# Design review: an antibody Fv against C. elegans thymidylate kinase

The starting design is an antibody Fv modelled against thymidylate kinase (dtmk-1) from Caenorhabditis elegans, where it spans a loop, a strand and a neighbouring helix.

Target sequence: MATDQKRGLLIVFEGLDRSGKSTQAKRLVESINKKSTESGDASSSPSAVLQAFPDRSSSIGKLIDQYLRKEIDMDEHALHLLFSADRFSKNQMIRDNIAKGIDVICDRYCYSGVAYSLAKGLPEQWVRSSDVGLPKPDAVLFFDVSPEVAAQRGGFGEERLETATIQQKVAAVMPTLRDDAYWKTVNADGDLDSVEKNVFRIYENLDREKPFESLEKI

Starting design: VH: QITLKESGPTLVKPTQTLTLTCTVSGFSLSSYGVHWIRQPPGKALEWLGVIYSGGSTDYNAAFMSRLTITKDNSKNQVVLTMNNMDPVDTATYYCARKGYYGWGSYFDYWGQGTLVTVSS VL: DIQMTQSPSSLSASVGDRVTITCKASQDIYDYVAWYQQKPGKAPKLLIYDASYLETGVPDRFSGSGYGTDFTFTISSLQPEDIATYFCQQYDNYPLTFGQGTKLEIK

The structures are computed, and every verdict on binding is a prediction from the modelled interface, not a measurement. Residues are numbered sequentially along each chain, not by an antibody scheme.

Heavy-chain Gly33, Ser53 and Gly54 hydrogen-bond to the target's Arg178–Asp180 loop, while heavy-chain Tyr52 rests against target Asp180 and Ala181. In CDR-H3, Tyr100 and Tyr101 cover the target's Thr185–Asn187 strand, and both hydrogen-bond to target Asp144. Heavy-chain Trp103 sits among target Lys184, Ile202, Asn205 and Leu206. On the helix, target Arg201 forms salt bridges with light-chain Asp31 and Asp50 and lies against light-chain Tyr32.

Each round mutates the best design so far, called the template, and is judged against it.

## CDR-H3, CDR-L2 and the interface rim

Round 1, heavy-chain S28T + light-chain Y53N, leaves the prediction about level. Neither position holds a steady contact with the target before or after, which may be why the swaps are tolerated. The starting design remains the template.

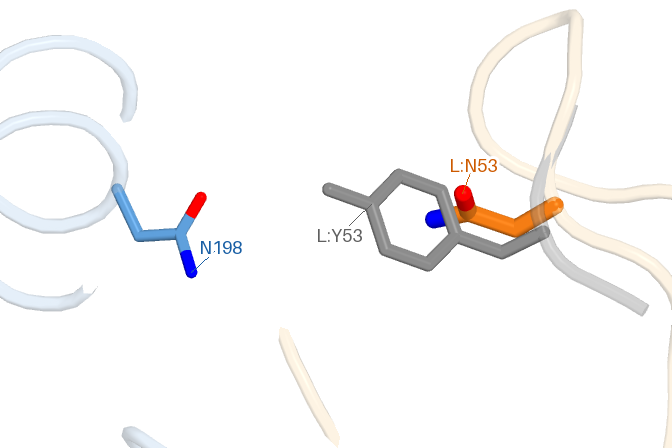
Light-chain Y53N is shown near target Asn198, with the old side chain gray, the new one orange and the target blue. These views use one predicted model apiece and draw its polar contacts as dashes; a bond that most other predictions lack is treated as absent in the text.

Round 2, heavy-chain Y101Q, comes out behind in the prediction. Tyrosine reaches target Asp144 and lies across Thr185, Val186 and Asn187. Glutamine keeps only Asn187, touching it and hydrogen-bonding to its backbone. Heavy-chain Tyr100 also loses its bond to target Asp144, and heavy-chain Trp103 trades target Ile202 and Asn205 for Tyr182. The broad ring probably both covers the strand and steadies its neighbours, which a flexible amide does less well. Tyrosine stays.

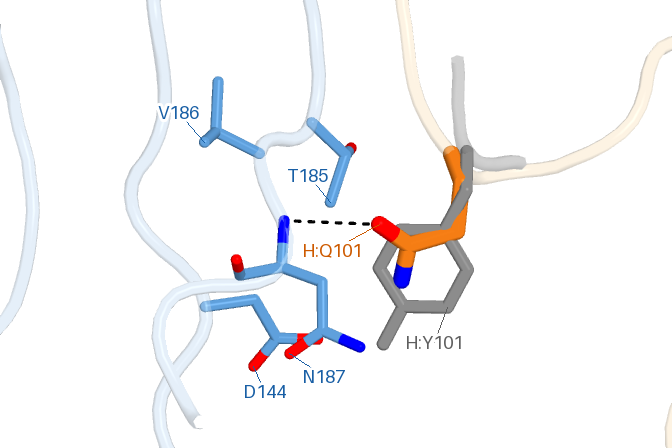
Heavy-chain Y101Q is shown with target Asp144, Thr185, Val186 and Asn187.

Round 3, heavy-chain S105A + light-chain Y53N, roughly ties with the template by the score. Neither site engages the target steadily in either form, and the serine hydroxyl appears dispensable. Neither mutation is kept.

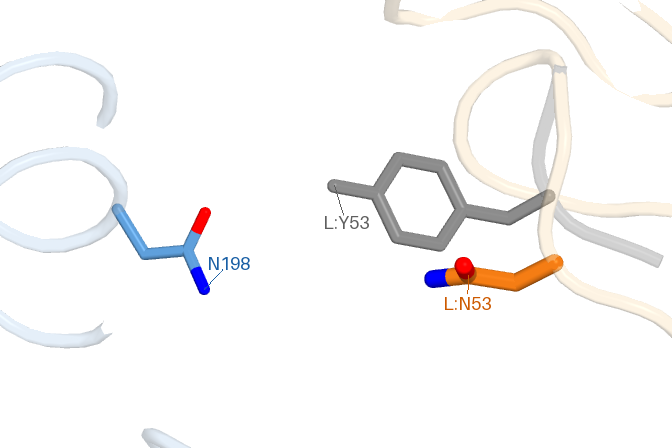
Light-chain Y53N appears beside target Asn198.

In round 4, heavy-chain S105N + light-chain Y53N, the modelled interface improves. The mutated residues still make no lasting target contact, but light-chain Tyr67, in the framework, now leans on target Arg201. Only position 105 differs from round 3, which points to its asparagine. It may act indirectly by shaping CDR-H3, though the contacts do not show how. Both mutations enter the template.

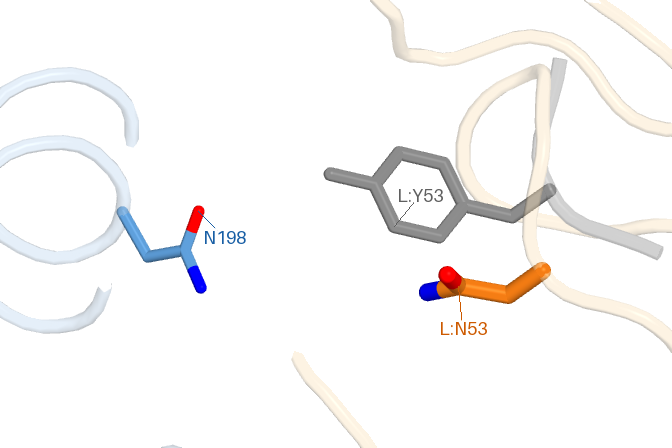
Target Asn198 is drawn next to light-chain Y53N.

Round 5, heavy-chain N105S + light-chain T56R, is far less likely to bind, by the model. Neither position has a steady target partner before or after, yet heavy-chain Tyr100 loses its contact with target Arg178. Undoing Asn105 plausibly contributes, but the contacts do little to explain so large a drop. The pair is discarded.

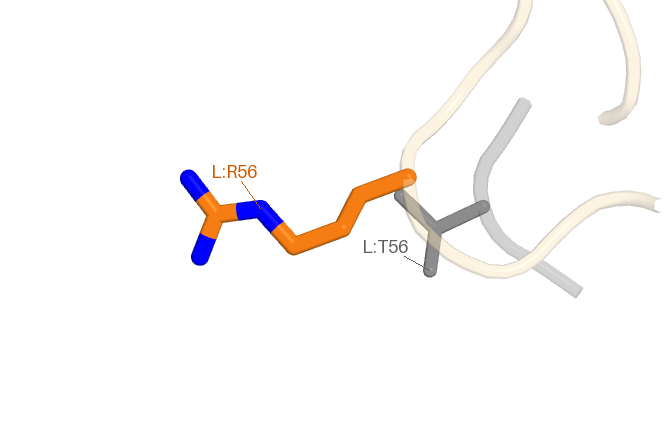
Light-chain T56R is shown, with no target residue close enough to draw.

Round 6, heavy-chain S30R + N105S, is inferior by the score. Arginine at position 30 only grazes target Arg178, as serine does, so it adds positive charge near another arginine without finding a partner. Light-chain Tyr32 gains a hydrogen bond to target Arg201, and light-chain Asp50 recovers a salt bridge to it that the template lacks. Against that, packing is lost at heavy-chain Lys98 and Trp103 and at light-chain Tyr67. The polar gains apparently do not compensate, and the template stands.

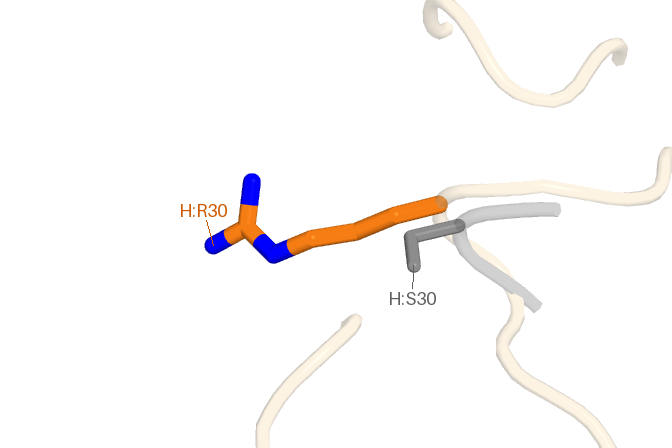
Heavy-chain S30R appears without target residues, as none is within drawing range.

With round 7, heavy-chain G102L + N105S, the modelled interface deteriorates sharply. In the template, heavy-chain Gly102 makes a backbone-to-backbone hydrogen bond with target Thr185; the mutant cannot be placed on the target with confidence. A branched, nonpolar side chain may fit poorly where the backbones meet, although its effect cannot be separated from that of N105S. Both are dropped.

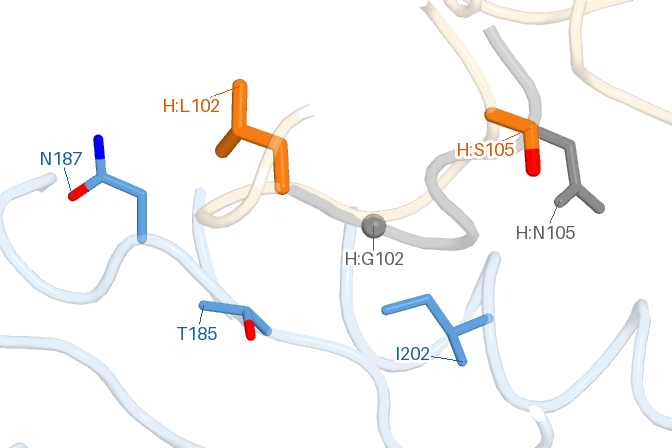
Heavy-chain G102L + N105S is shown with target Thr185, Asn187 and Ile202.

Round 8, heavy-chain G99D + N105S, falls behind in the prediction. Glycine brushes target Arg178, whereas aspartate makes no steady contact despite its complementary charge. Heavy-chain Lys98 leaves target Asp180 and ends up near the like-charged Arg178, while heavy-chain Tyr100 loses hydrogen bonds to target Asp144 and Thr185. The loop may need glycine's flexibility, but rounds 5 through 8 all carry N105S, a possible common cost. The template keeps Gly99 and Asn105.

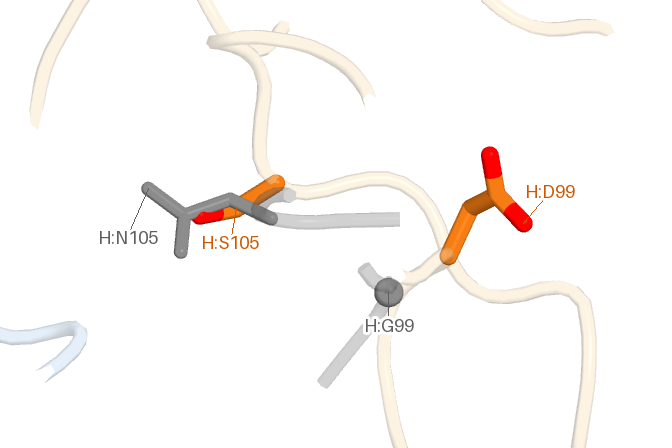
Heavy-chain G99D + N105S is pictured, with no target residue near enough to include.

## The helix side and supporting positions

Round 9, heavy-chain H35N + N105D with light-chain D50E + Y91H, comes out far ahead in the prediction. The longer light-chain Glu50 just reaches target Arg201, while the other mutated sites remain without steady contacts. Heavy-chain Ser31 gains a hydrogen bond to the backbone of target Pro175, and heavy-chain Tyr101 settles onto target Val186. Heavy-chain Tyr100 gives up its bond to target Asp144, and light-chain Tyr67 leaves Arg201. These modest exchanges do not explain the size of the gain. Better seating of the loops is one possibility, but no single mutation can be credited. All four are carried forward.

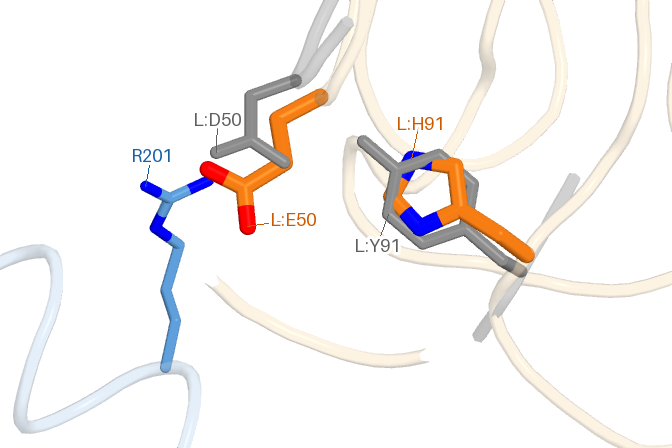
Light-chain D50E + Y91H is shown with target Arg201.

Round 10, light-chain E50D + N53Y + L96W, is about as likely to bind as the template, by the model. Position 50 loses its faint contact with target Arg201, Tyr53 skims target Asn198, and position 96 has no steady partner either way. Heavy-chain Lys98 loses a hydrogen bond to the backbone of target Asp180 but also escapes the like charge of target Lys184, so the effects may cancel. The template is unchanged.

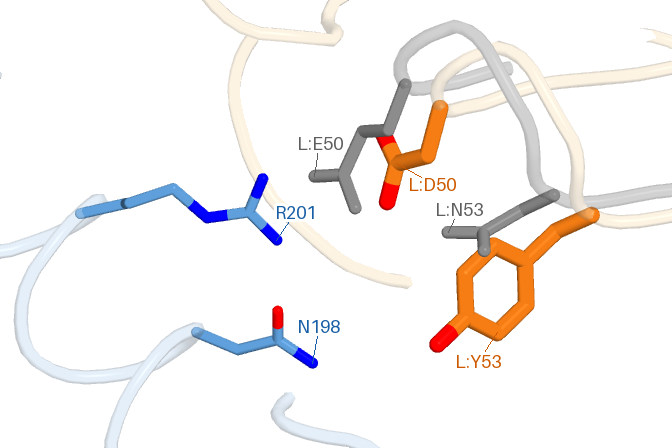
Light-chain E50D + N53Y appears with target Asn198 and Arg201.

## Around the target's acidic loop

Round 11, heavy-chain Y32N + S53Y with light-chain D28Q + D92Y, is greatly inferior by the score. In the template, heavy-chain Ser53 hydrogen-bonds to target Arg178 and Asp180, heavy-chain Tyr32 lightly touches both, and light-chain Asp92 bonds to target Asn205. The mutant has no reliable placement, so its contacts cannot be read. A bulky ring in place of the closely bonded serine is a reasonable suspect, but is not tested alone. Nothing is kept.

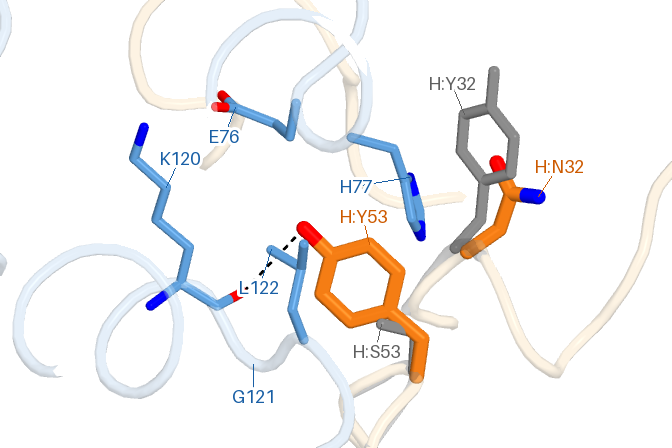
Heavy-chain S53Y + Y32N is shown with the old binder laid onto the new pose, near target Glu76, His77, Lys120, Gly121 and Leu122.

Round 12, heavy-chain Y32S + Y52N + S53K + Y101H with light-chain Y30K, lands far behind in the prediction. These mutations replace the heavy-chain Tyr52 and Ser53 that hold the target's loop, along with the Tyr101 that covers its strand. Again the model finds no convincing binding position. Disturbing both patches probably removes too much support, and adding lysine by the acidic loop does not rescue the set. The template carries on.

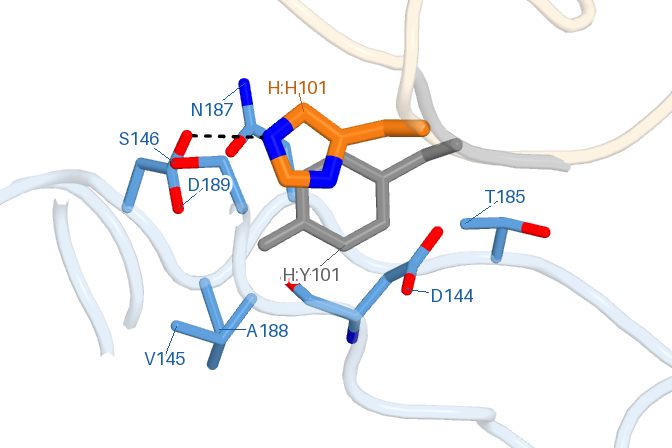
Heavy-chain Y101H is shown with the old binder overlaid on the new pose, among target residues including Asp144, Thr185 and Asn187.

## Where the strand meets the helix

In round 13, heavy-chain D58N + G102N with light-chain E50D + D92N + L96W, the modelled interface improves. Heavy-chain Asn102 preserves the backbone bond to target Thr185 and adds a hydrogen bond to target Asn198, so this position can take a polar side chain. Light-chain Asn92 bonds to target Asn205 just as aspartate does, suggesting that charge is unnecessary there. The other new residues make no steady contact. Light-chain Tyr30 comes to rest on target Arg201, and the bond to target Asp144 passes from heavy-chain Tyr101 to Tyr100. The gain belongs to the set, and all five mutations join the template.

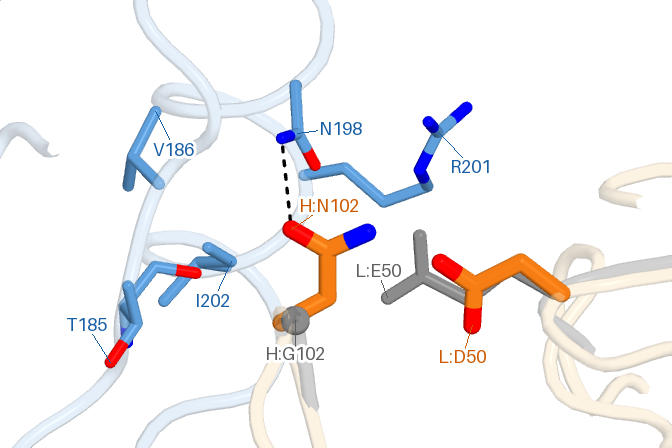
Heavy-chain G102N + light-chain E50D is shown with target Thr185, Val186, Asn198, Arg201 and Ile202.

Round 14, heavy-chain N102G with light-chain Q89L + N93S, makes little difference to the prediction. Glycine retains the backbone bond to target Thr185 and loses the link to Asn198, while heavy-chain Tyr101 regains target Asp144. Neither light-chain site engages the target before or after. The Asn198 bond therefore looks dispensable, which cautions against crediting it for round 13. These mutations are not adopted.

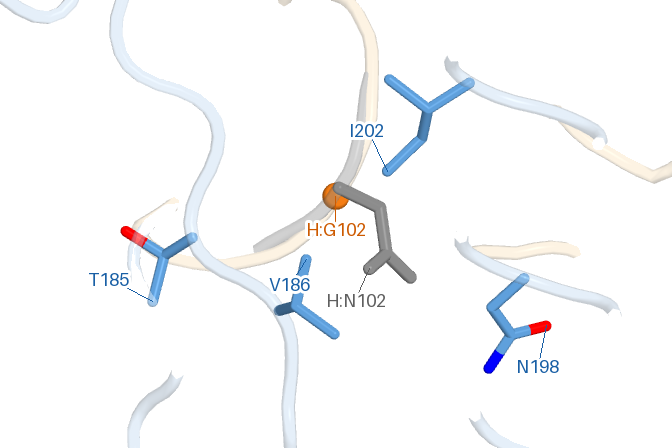
Heavy-chain N102G appears with target Thr185, Val186, Asn198 and Ile202.

## The whole interface

The round 13 design is the best overall, with a confident modelled interface and a prediction far ahead of the start. It carries heavy-chain H35N + D58N + G102N + S105D and light-chain Y53N + Y91H + D92N + L96W.

Final design: VH: QITLKESGPTLVKPTQTLTLTCTVSGFSLSSYGVNWIRQPPGKALEWLGVIYSGGSTNYNAAFMSRLTITKDNSKNQVVLTMNNMDPVDTATYYCARKGYYNWGDYFDYWGQGTLVTVSS VL: DIQMTQSPSSLSASVGDRVTITCKASQDIYDYVAWYQQKPGKAPKLLIYDASNLETGVPDRFSGSGYGTDFTFTISSLQPEDIATYFCQQHNNYPWTFGQGTKLEIK

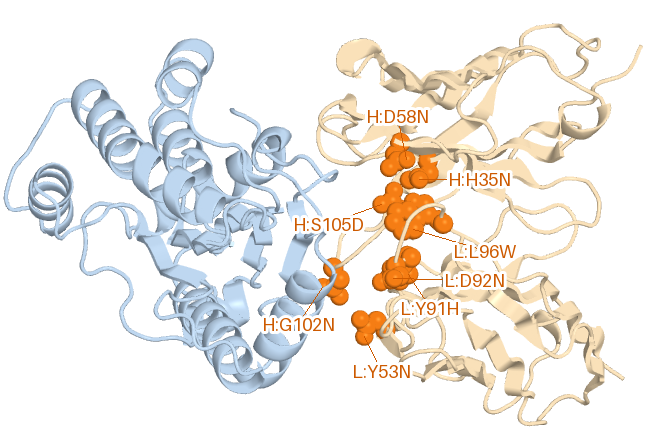
The final complex shows the target in pale blue and the binder in pale orange, with side chains that differ from the start as orange spheres.

At the target's Arg178–Ala181 loop, the predictions favor small residues that hydrogen-bond at close range, namely heavy-chain Ser31, Gly33, Ser53 and Gly54, flanked by the ring of Tyr52. Along the strand they favor tyrosines at heavy-chain 100 and 101, with glycine or asparagine at 102 pairing with the backbone of target Thr185. Heavy-chain Trp103, never varied, supplies a large nonpolar surface between strand and helix.

On the helix, the favored design surrounds target Arg201 with acidic light-chain Asp31 and aromatic Tyr30, Tyr32 and Tyr67, and offers target Asn205 an asparagine or aspartate at light-chain 92. The leading designs also have asparagine or aspartate at heavy-chain 105, despite its lack of steady contact.

The predictions argue against glutamine at heavy-chain 101 and, less directly, a return to serine at 105. Bulky residues at heavy-chain 53, leucine at 102, aspartate at 99, and arginine at heavy-chain 30 or light-chain 56 also look best avoided, though each falls behind only in combination with other mutations.